Side-chain replacements in a minibinder against a cupin type-2 domain-containing protein

The site on this cupin type-2 domain-containing protein posed the problem of fitting helices against β-strands rich in aromatic and aliphatic side chains. Such a surface offers nonpolar area to bury, but a binder must match its contours while leaving nearby charges and backbone groups either paired or exposed to water.

Target sequence: MKQAKRDVPVRVDTPDATARQRTGFGDASGYGELSGEYFTFAAGTDITPLLAGLEDDHCQCPHWGYVLTGDLGVSYTDGSRETARAGDLFYWPPGHTVRAREDSEIVMFSPQEEHSAVIEHIQAKLG

Starting minibinder, 64 residues: NSEEKEKRLLIQVLKLLVEVLLEQGVIKDPKEARYIVNLFKNALESDSVEETFERFAKYIKKNQ

Structure prediction before any mutation:
């Protein structure tokens, strides 16, 4: 399955970040579907305040992806941290938050229902 | 069960990620993309989801 980036619906569009998400992005019928997602972050953006009110104030939706450009710091509920840079494949298990050290863009795949709920929470925070 | 669900999701993820990597020029052609998916789909028969994704990421990094 293929979807051009510009045809992926915009869910969040602010000066600091954009989020594009296409649901129904896979053929794992019977076990839930993945969404295909493109996120951008301006340097210095920290999504942690937007996750306030979720379980442990972190995103509990797993993500599998690839960093197209930039440098992202990832922090977990247990205090552990990692970095994802341009050219890295990543897996972010439940309990993460993200801060951009540089202007960054990622493509990732997430369980669609879980991540749609997180995105709706973020939309409500942005108000 | 939840383990089997996770393995099916990872197979779908691998198929999608190789298409991204093909479009980015990291994977050279569709034949290589299919080979990579099959290689790590087979690895899931004996390895965990985490181990399989880690091996996939390392494999791709070596080819950059």

In the starting design, binder helix 1 presented K5, L9, V13, L16, L17, V20, L21 and Q24 to the target. Helix 3 contributed F53, F56, A57, I60 and K61, and the terminal Q64 hydrogen-bonded to the backbone of target G87. Each step made replacements in the best binder so far, the incumbent. All structures and changes in binding were computed, not measured.

1. K5I+L21N+F53M altered three contacts: K5 had rested on target Y31, L21 on target Y66 and L89, and F53 on target W64, F90 and Y91. Predicted binding was greatly reduced. No reliable pose emerged, so the cause was uncertain, although a polar amide at 21 and the loss of the ring at 53 could each have weakened nonpolar packing.

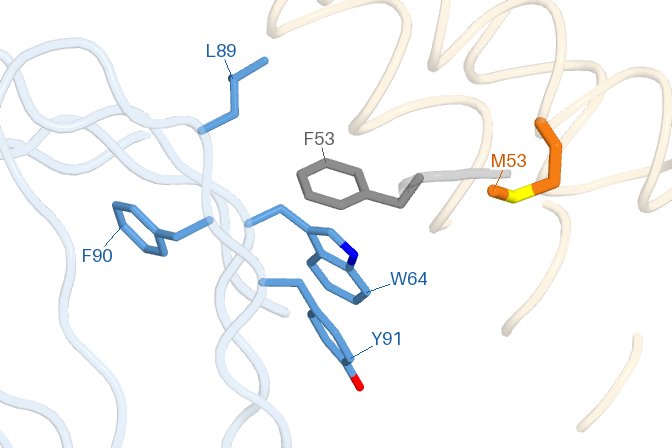
F53M overlaid on the incumbent's pose, with the old side chain gray, the new one orange and target W64, L89, F90 and Y91 blue. Here and below, any dashes link polar atoms that lie close in one sampled model; the text counts only contacts that most of the models share.

2. L17Y+E23W changed helix 1, where L17 lay against target G65, L89 and F109, and E23 grazed target K2. The variant was predicted to bind much more weakly and could not be placed with confidence. Tyrosine may have been too bulky for the space over the target glycine, but its effect was not separable from the tryptophan's.

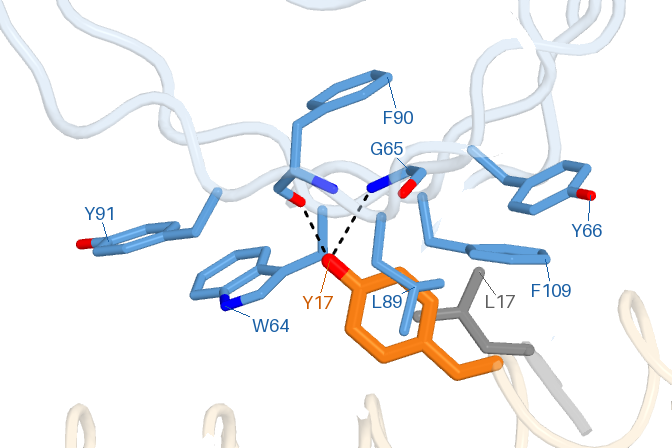
L17Y among target residues including W64, G65, L89 and F109.

3. K5N+F56M replaced the helix 1 lysine touching target Y31 and the helix 3 phenylalanine touching target L89. Computed binding went down sharply, and the bound arrangement was uncertain. Asparagine lacks the long aliphatic stem that lysine can lay against a ring, and flexible methionine may have covered target L89 less well than phenylalanine.

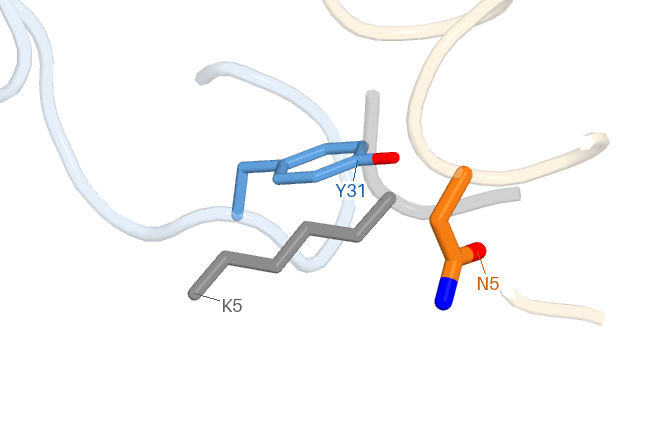
K5N beside target Y31.

4. L17R+E50A+F53M involved L17, seated over target G65, L89 and F109; E50, which had no persistent partner; and F53, set against target W64, F90 and Y91. The combination was predicted to be severely damaging. There was no dependable pose to inspect, but burying an arginine charge among nonpolar groups was a plausible cost.

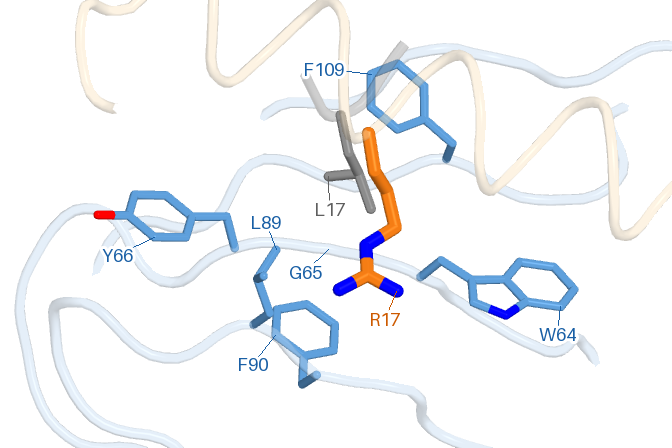
L17R overlaid on the incumbent's pose, near target W64, G65, L89 and F109.

5. R8E+E50Q+K61Y changed two residues without steady target contacts, together with K61 of helix 3, which formed a salt bridge to target D88. This variant underperformed badly in silico and gave no trustworthy complex. Loss of the ion pair may have contributed, as may effects of the altered charges within the binder.

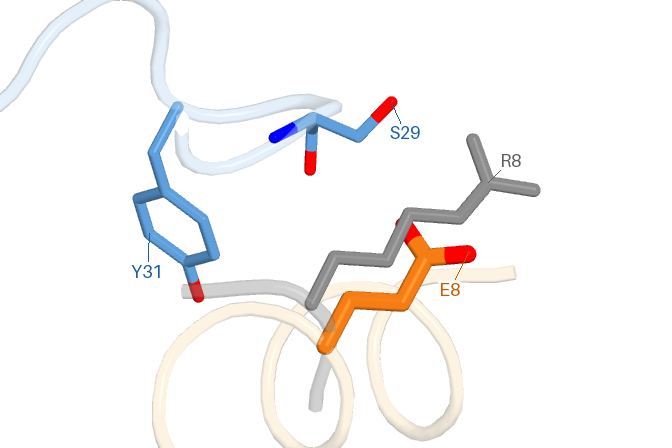
R8E with target S29 and Y31.

6. V26Y+K61M enlarged a loop valine that brushed target Y66 and replaced the lysine paired with target D88. Predicted binding fell steeply, with the binder's position left unresolved. As in step 5, an uncharged residue at 61 could not form the salt bridge, though crowding by the new tyrosine was also possible.

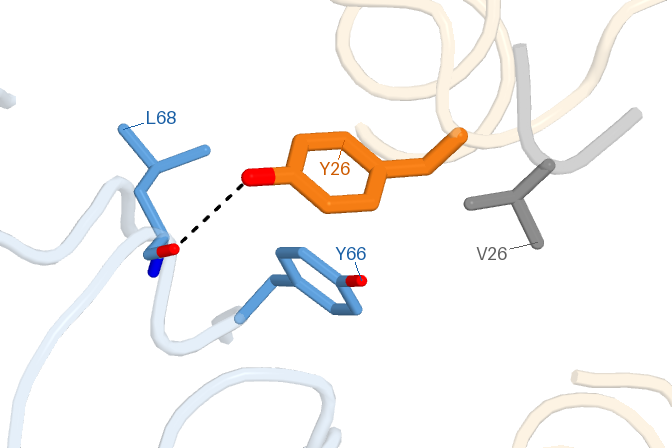
V26Y near target Y66 and L68.

7. K15Y+L21M+F53M placed tyrosine at a position with no lasting contact, and methionines where L21 met target Y66 and L89 and F53 met target W64, F90 and Y91. Much weaker binding was predicted, without a credible pose. Both methionines preserved nonpolar character, which hinted that shape also mattered, unless K15Y was responsible.

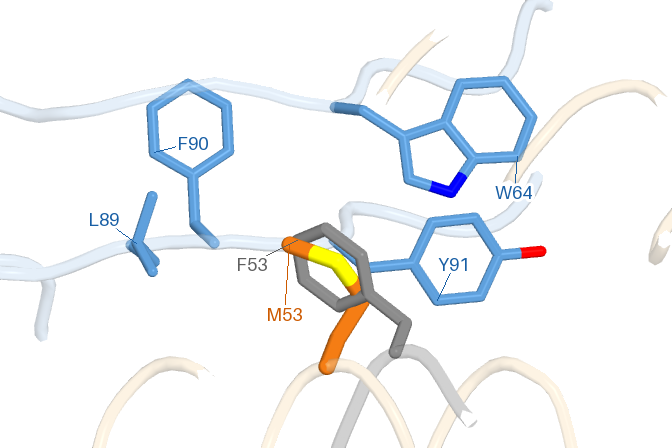
F53M with target W64, L89, F90 and Y91.

8. L17E+A57F altered two neighbours of target L89, one from each contacting helix; L17 also touched target G65 and F109. Computed binding dropped far below the incumbent's. The new contacts could not be established, but stripping water from a carboxylate in this nonpolar setting would probably have been costly.

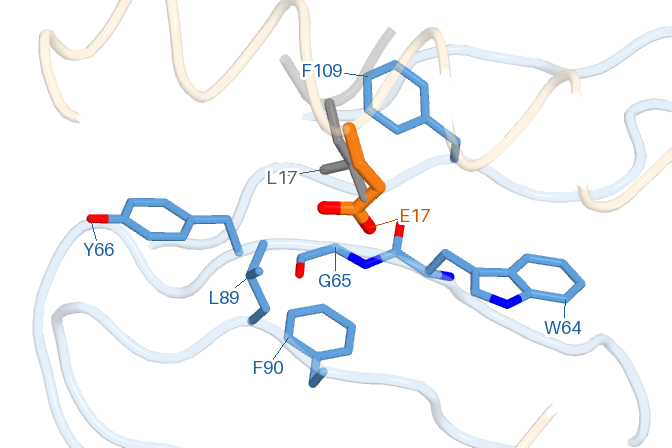
L17E shown with target W64, G65, Y66, L89, F90 and F109.

9. L21E+E50K+A57L replaced L21, which lay on target Y66 and L89, the non-contacting E50, and A57, which also lay on target L89. The set was predicted to be highly damaging, and the starting design remained the incumbent. No well-defined complex was obtained; a charge at the nonpolar position 21 was one likely liability.

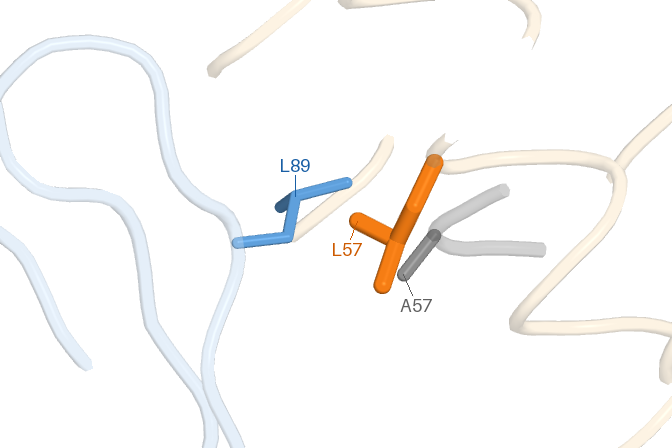
A57L overlaid on the incumbent's pose, beside target L89.

10. L10M+L16G changed two leucines of helix 1: L10 only skimmed target W64, whereas L16 packed against target F25 and F109. Predicted binding was improved, and both replacements were carried forward. M10 now lay against target W64, as did binder L17, while G16 scarcely reached target F109 and binder V20 lost its contact there. Glycine usually destabilizes a helix, but removing bulk may have let this one settle toward the tryptophan, within reach of the longer methionine. Neither replacement was tested alone.

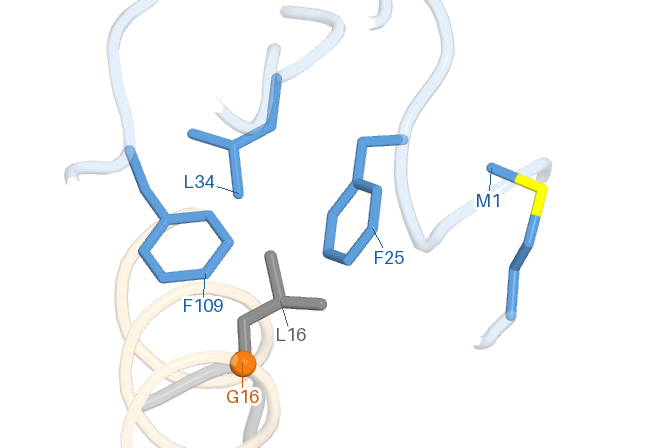
L16G with target M1, F25, L34 and F109.

11. E19R+E23D+A57R changed E19, which lightly touched target K2; E23, which in this incumbent formed a salt bridge to that lysine; and A57, which rested on target L89. The variant was predicted to bind more tightly and became the incumbent. R57 kept the packing on target L89 and added a hydrogen bond to its backbone, and binder V20 gained contact with target Y66. These gains may have outweighed the less favorable electrostatics, for D23 lost the salt bridge and R19 packed against target K2 despite their like charges.

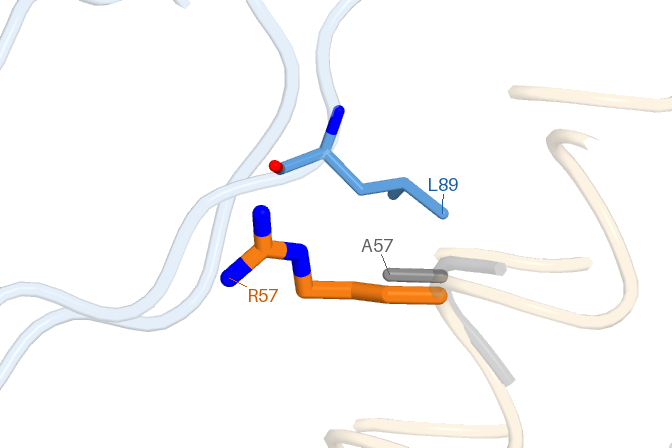
A57R beside target L89.

12. L9F+V26M enlarged L9, which sat on target L34 and W64, and the loop residue V26, in marginal contact with target Y66. Computed binding went down substantially. F9 kept those partners and added target A28, Y31 and P111, while M26 only brushed target Y66 and G87. Binder V13 lost contact with target L34, suggesting that the ring gained its contacts at the expense of neighbouring packing.

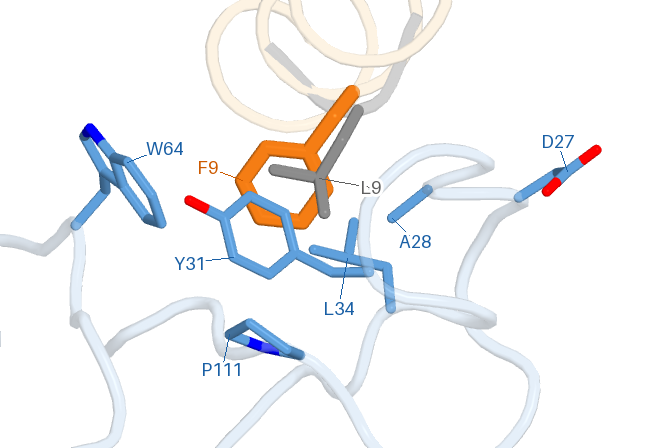
L9F among target D27, A28, Y31, L34, W64 and P111.

13. L9F+Q64V combined the same replacement over target L34 and W64 with a change to the terminal glutamine, by then only grazing target G87. The variant underperformed the incumbent by a wide margin in silico. F9 touched target L34, W64, S110 and P111, and V64 had no stable partner. Binder V13 again parted from target L34, strengthening the inference that phenylalanine was too large at 9.

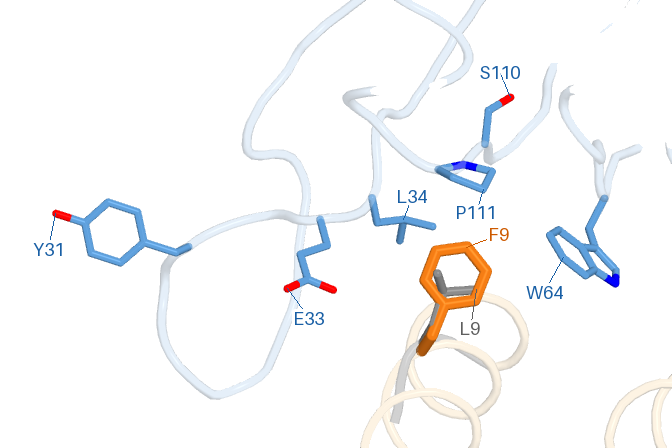
L9F among target Y31, E33, L34, W64, S110 and P111.

14. K5V+R19E+V20L changed K5, which no longer made a steady contact; R19, next to target K2; and V20, seated on target Y66 and V107. Predicted binding was strongly reduced, and no pose could be trusted. Glutamate should in principle have suited the target lysine, so suspicion fell on the larger side chain at 20, though it was not isolated.

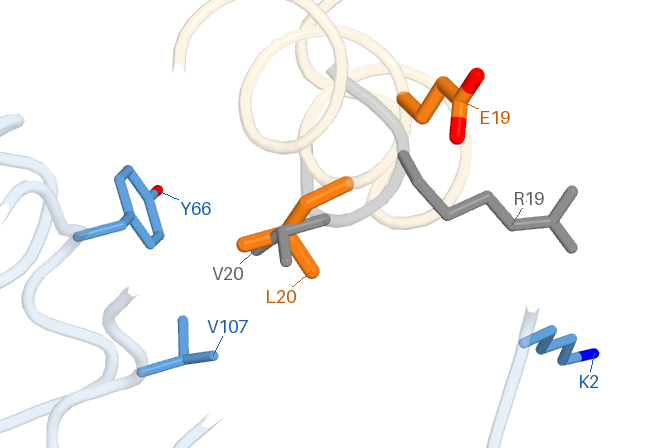
V20L and R19E with target K2, Y66 and V107.

15. R8K+G16L+D47N restored leucine where G16 faintly touched target F25 and F109, and altered two residues lacking regular contacts. The variant was predicted to bind far more weakly. L16 packed against both target rings, while K8 and N47 stayed unengaged. Binder V20 switched from target Y66 to F109, V13 lost target L34, and the charge of R19 moved away from target K2. Bulk at 16 therefore seemed to shift how helix 1 was seated.

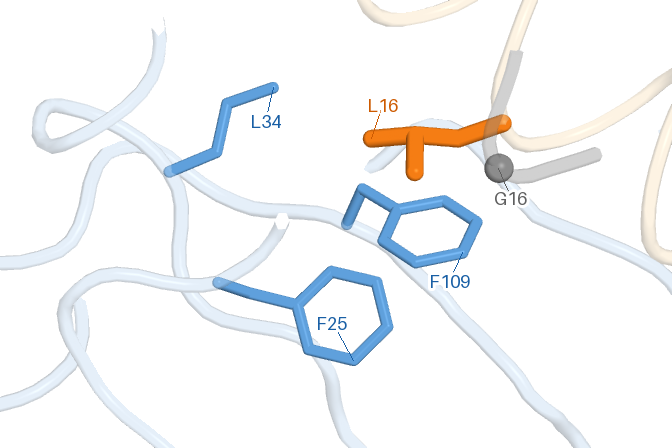
G16L with target F25, L34 and F109.

16. Q24H+Q64E replaced one glutamine lying against target L68 and another just reaching target G87. Computed binding declined markedly. Both new residues retained those contacts; elsewhere, binder D23 gained a salt bridge to target K2, R19 moved from that charge and touched target M1, and V20 exchanged target Y66 for F109. Apart perhaps from that exchange, the contacts did not explain the result.

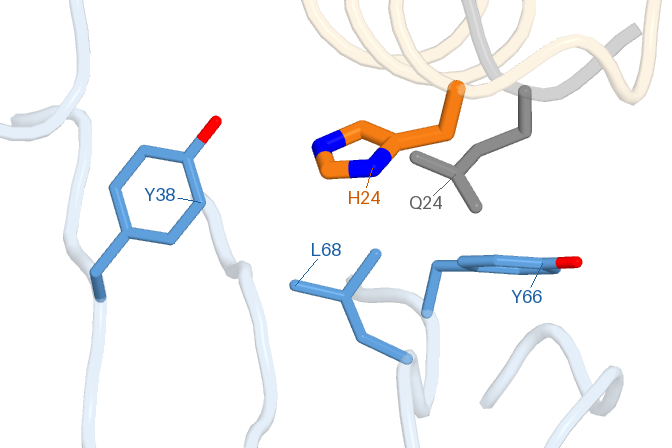
Q24H with target Y38, Y66 and L68.

17. K7N+V20I+F53L altered the non-contacting K7, the valine on target Y66 and V107, and the phenylalanine on target W64, F90 and Y91. Together they were predicted to be very damaging, and no convincing complex resulted. Leucine, like methionine before it, may have substituted poorly for a ring among aromatic partners, and isoleucine may have crowded position 20.

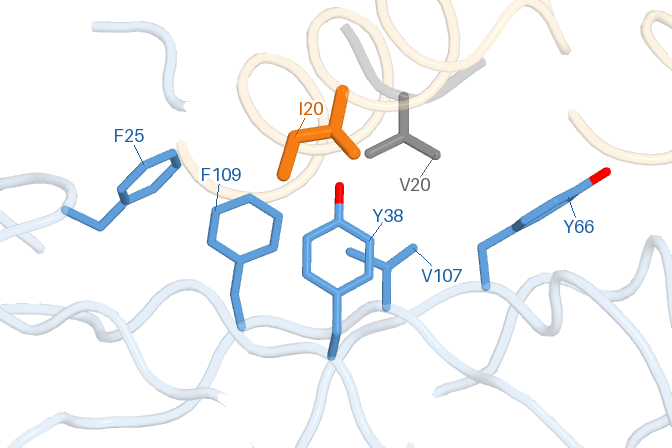
V20I with target F25, Y38, Y66, V107 and F109.

18. G16L+L17I+R19N changed one turn of helix 1, where G16 grazed target F25 and F109, L17 spanned target W64, G65, L89 and F109, and R19 met target K2. Predicted binding was much reduced. L16 engaged both phenylalanines, I17 kept only target W64 and F109, and N19 found no consistent partner. Binder V20 again traded target Y66 for F109. Renewed bulk at 16 and the poorer reach of β-branched isoleucine probably both contributed.

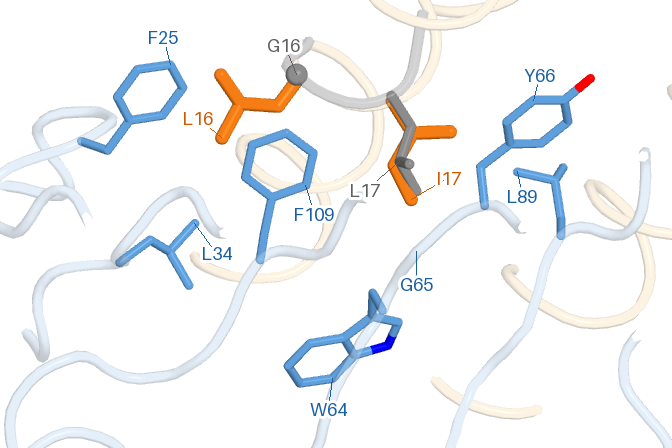
L17I and G16L among target residues including F25, W64, G65, L89 and F109.

19. L17E+V20L replaced the leucine covering target W64, G65, L89 and F109 and the valine on target Y66 and V107. The variant greatly underperformed in silico, leaving no reliable geometry. Each replacement had already appeared in an unfavorable combination, consistent with penalties for buried charge at 17 and extra volume at 20.

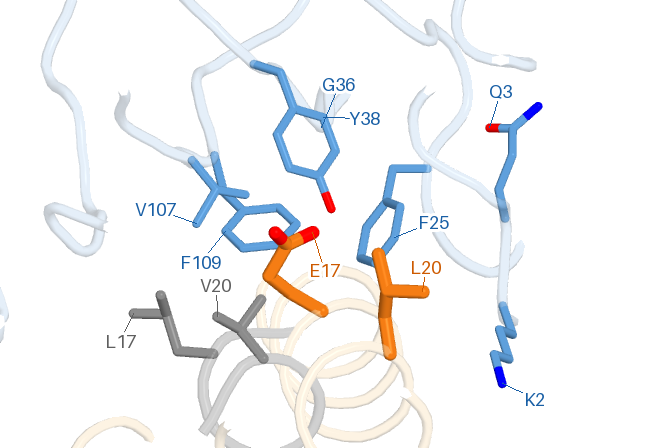
L17E and V20L overlaid on the incumbent's pose, near target F25, Y38, V107 and F109.

The best design was that of step 11, which carried L10M+L16G+E19R+E23D+A57R. It was predicted to bind far more tightly than the starting design, and its interface was modelled with confidence.

Final sequence: NSEEKEKRLMIQVLKGLVRVLLDQGVIKDPKEARYIVNLFKNALESDSVEETFERFRKYIKKNQ

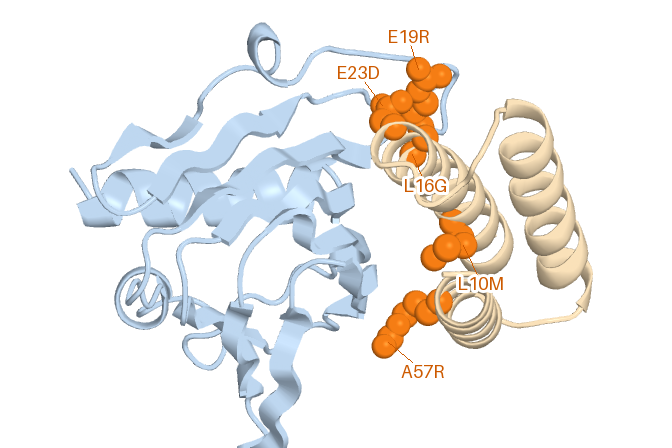
The whole final complex, with the target pale blue, the binder pale orange and side chains that differ from the start as orange spheres.

Overall, the predictions favored a closely fitted nonpolar face. On binder helix 1, this meant medium-sized nonpolar residues around target L34 and W64 (L9, M10 and V13), leucine at 17 over target G65, valine at 20 against target Y66 and V107, and leucine at 21 against target Y66 and L89. Glycine was preferred to leucine at 16, and Q24 covered target L68. On helix 3, the favored design kept an aromatic F53 against target W64, F90 and Y91, and gathered F56, R57 and I60 around target L89, with the arginine also hydrogen-bonding to its backbone.

The predictions disfavored combinations that put polar, charged or differently shaped residues at binder positions 17 and 21, added bulk at 9, 16 or 20, or removed the rings at 53 and 56. Because replacements always came in groups, these preferences remained inferences, best supported where they recurred. Neither extra contacts nor a salt bridge to target K2 ensured better computed binding; the target appeared to favor side chains sized to let their neighbours pack as well.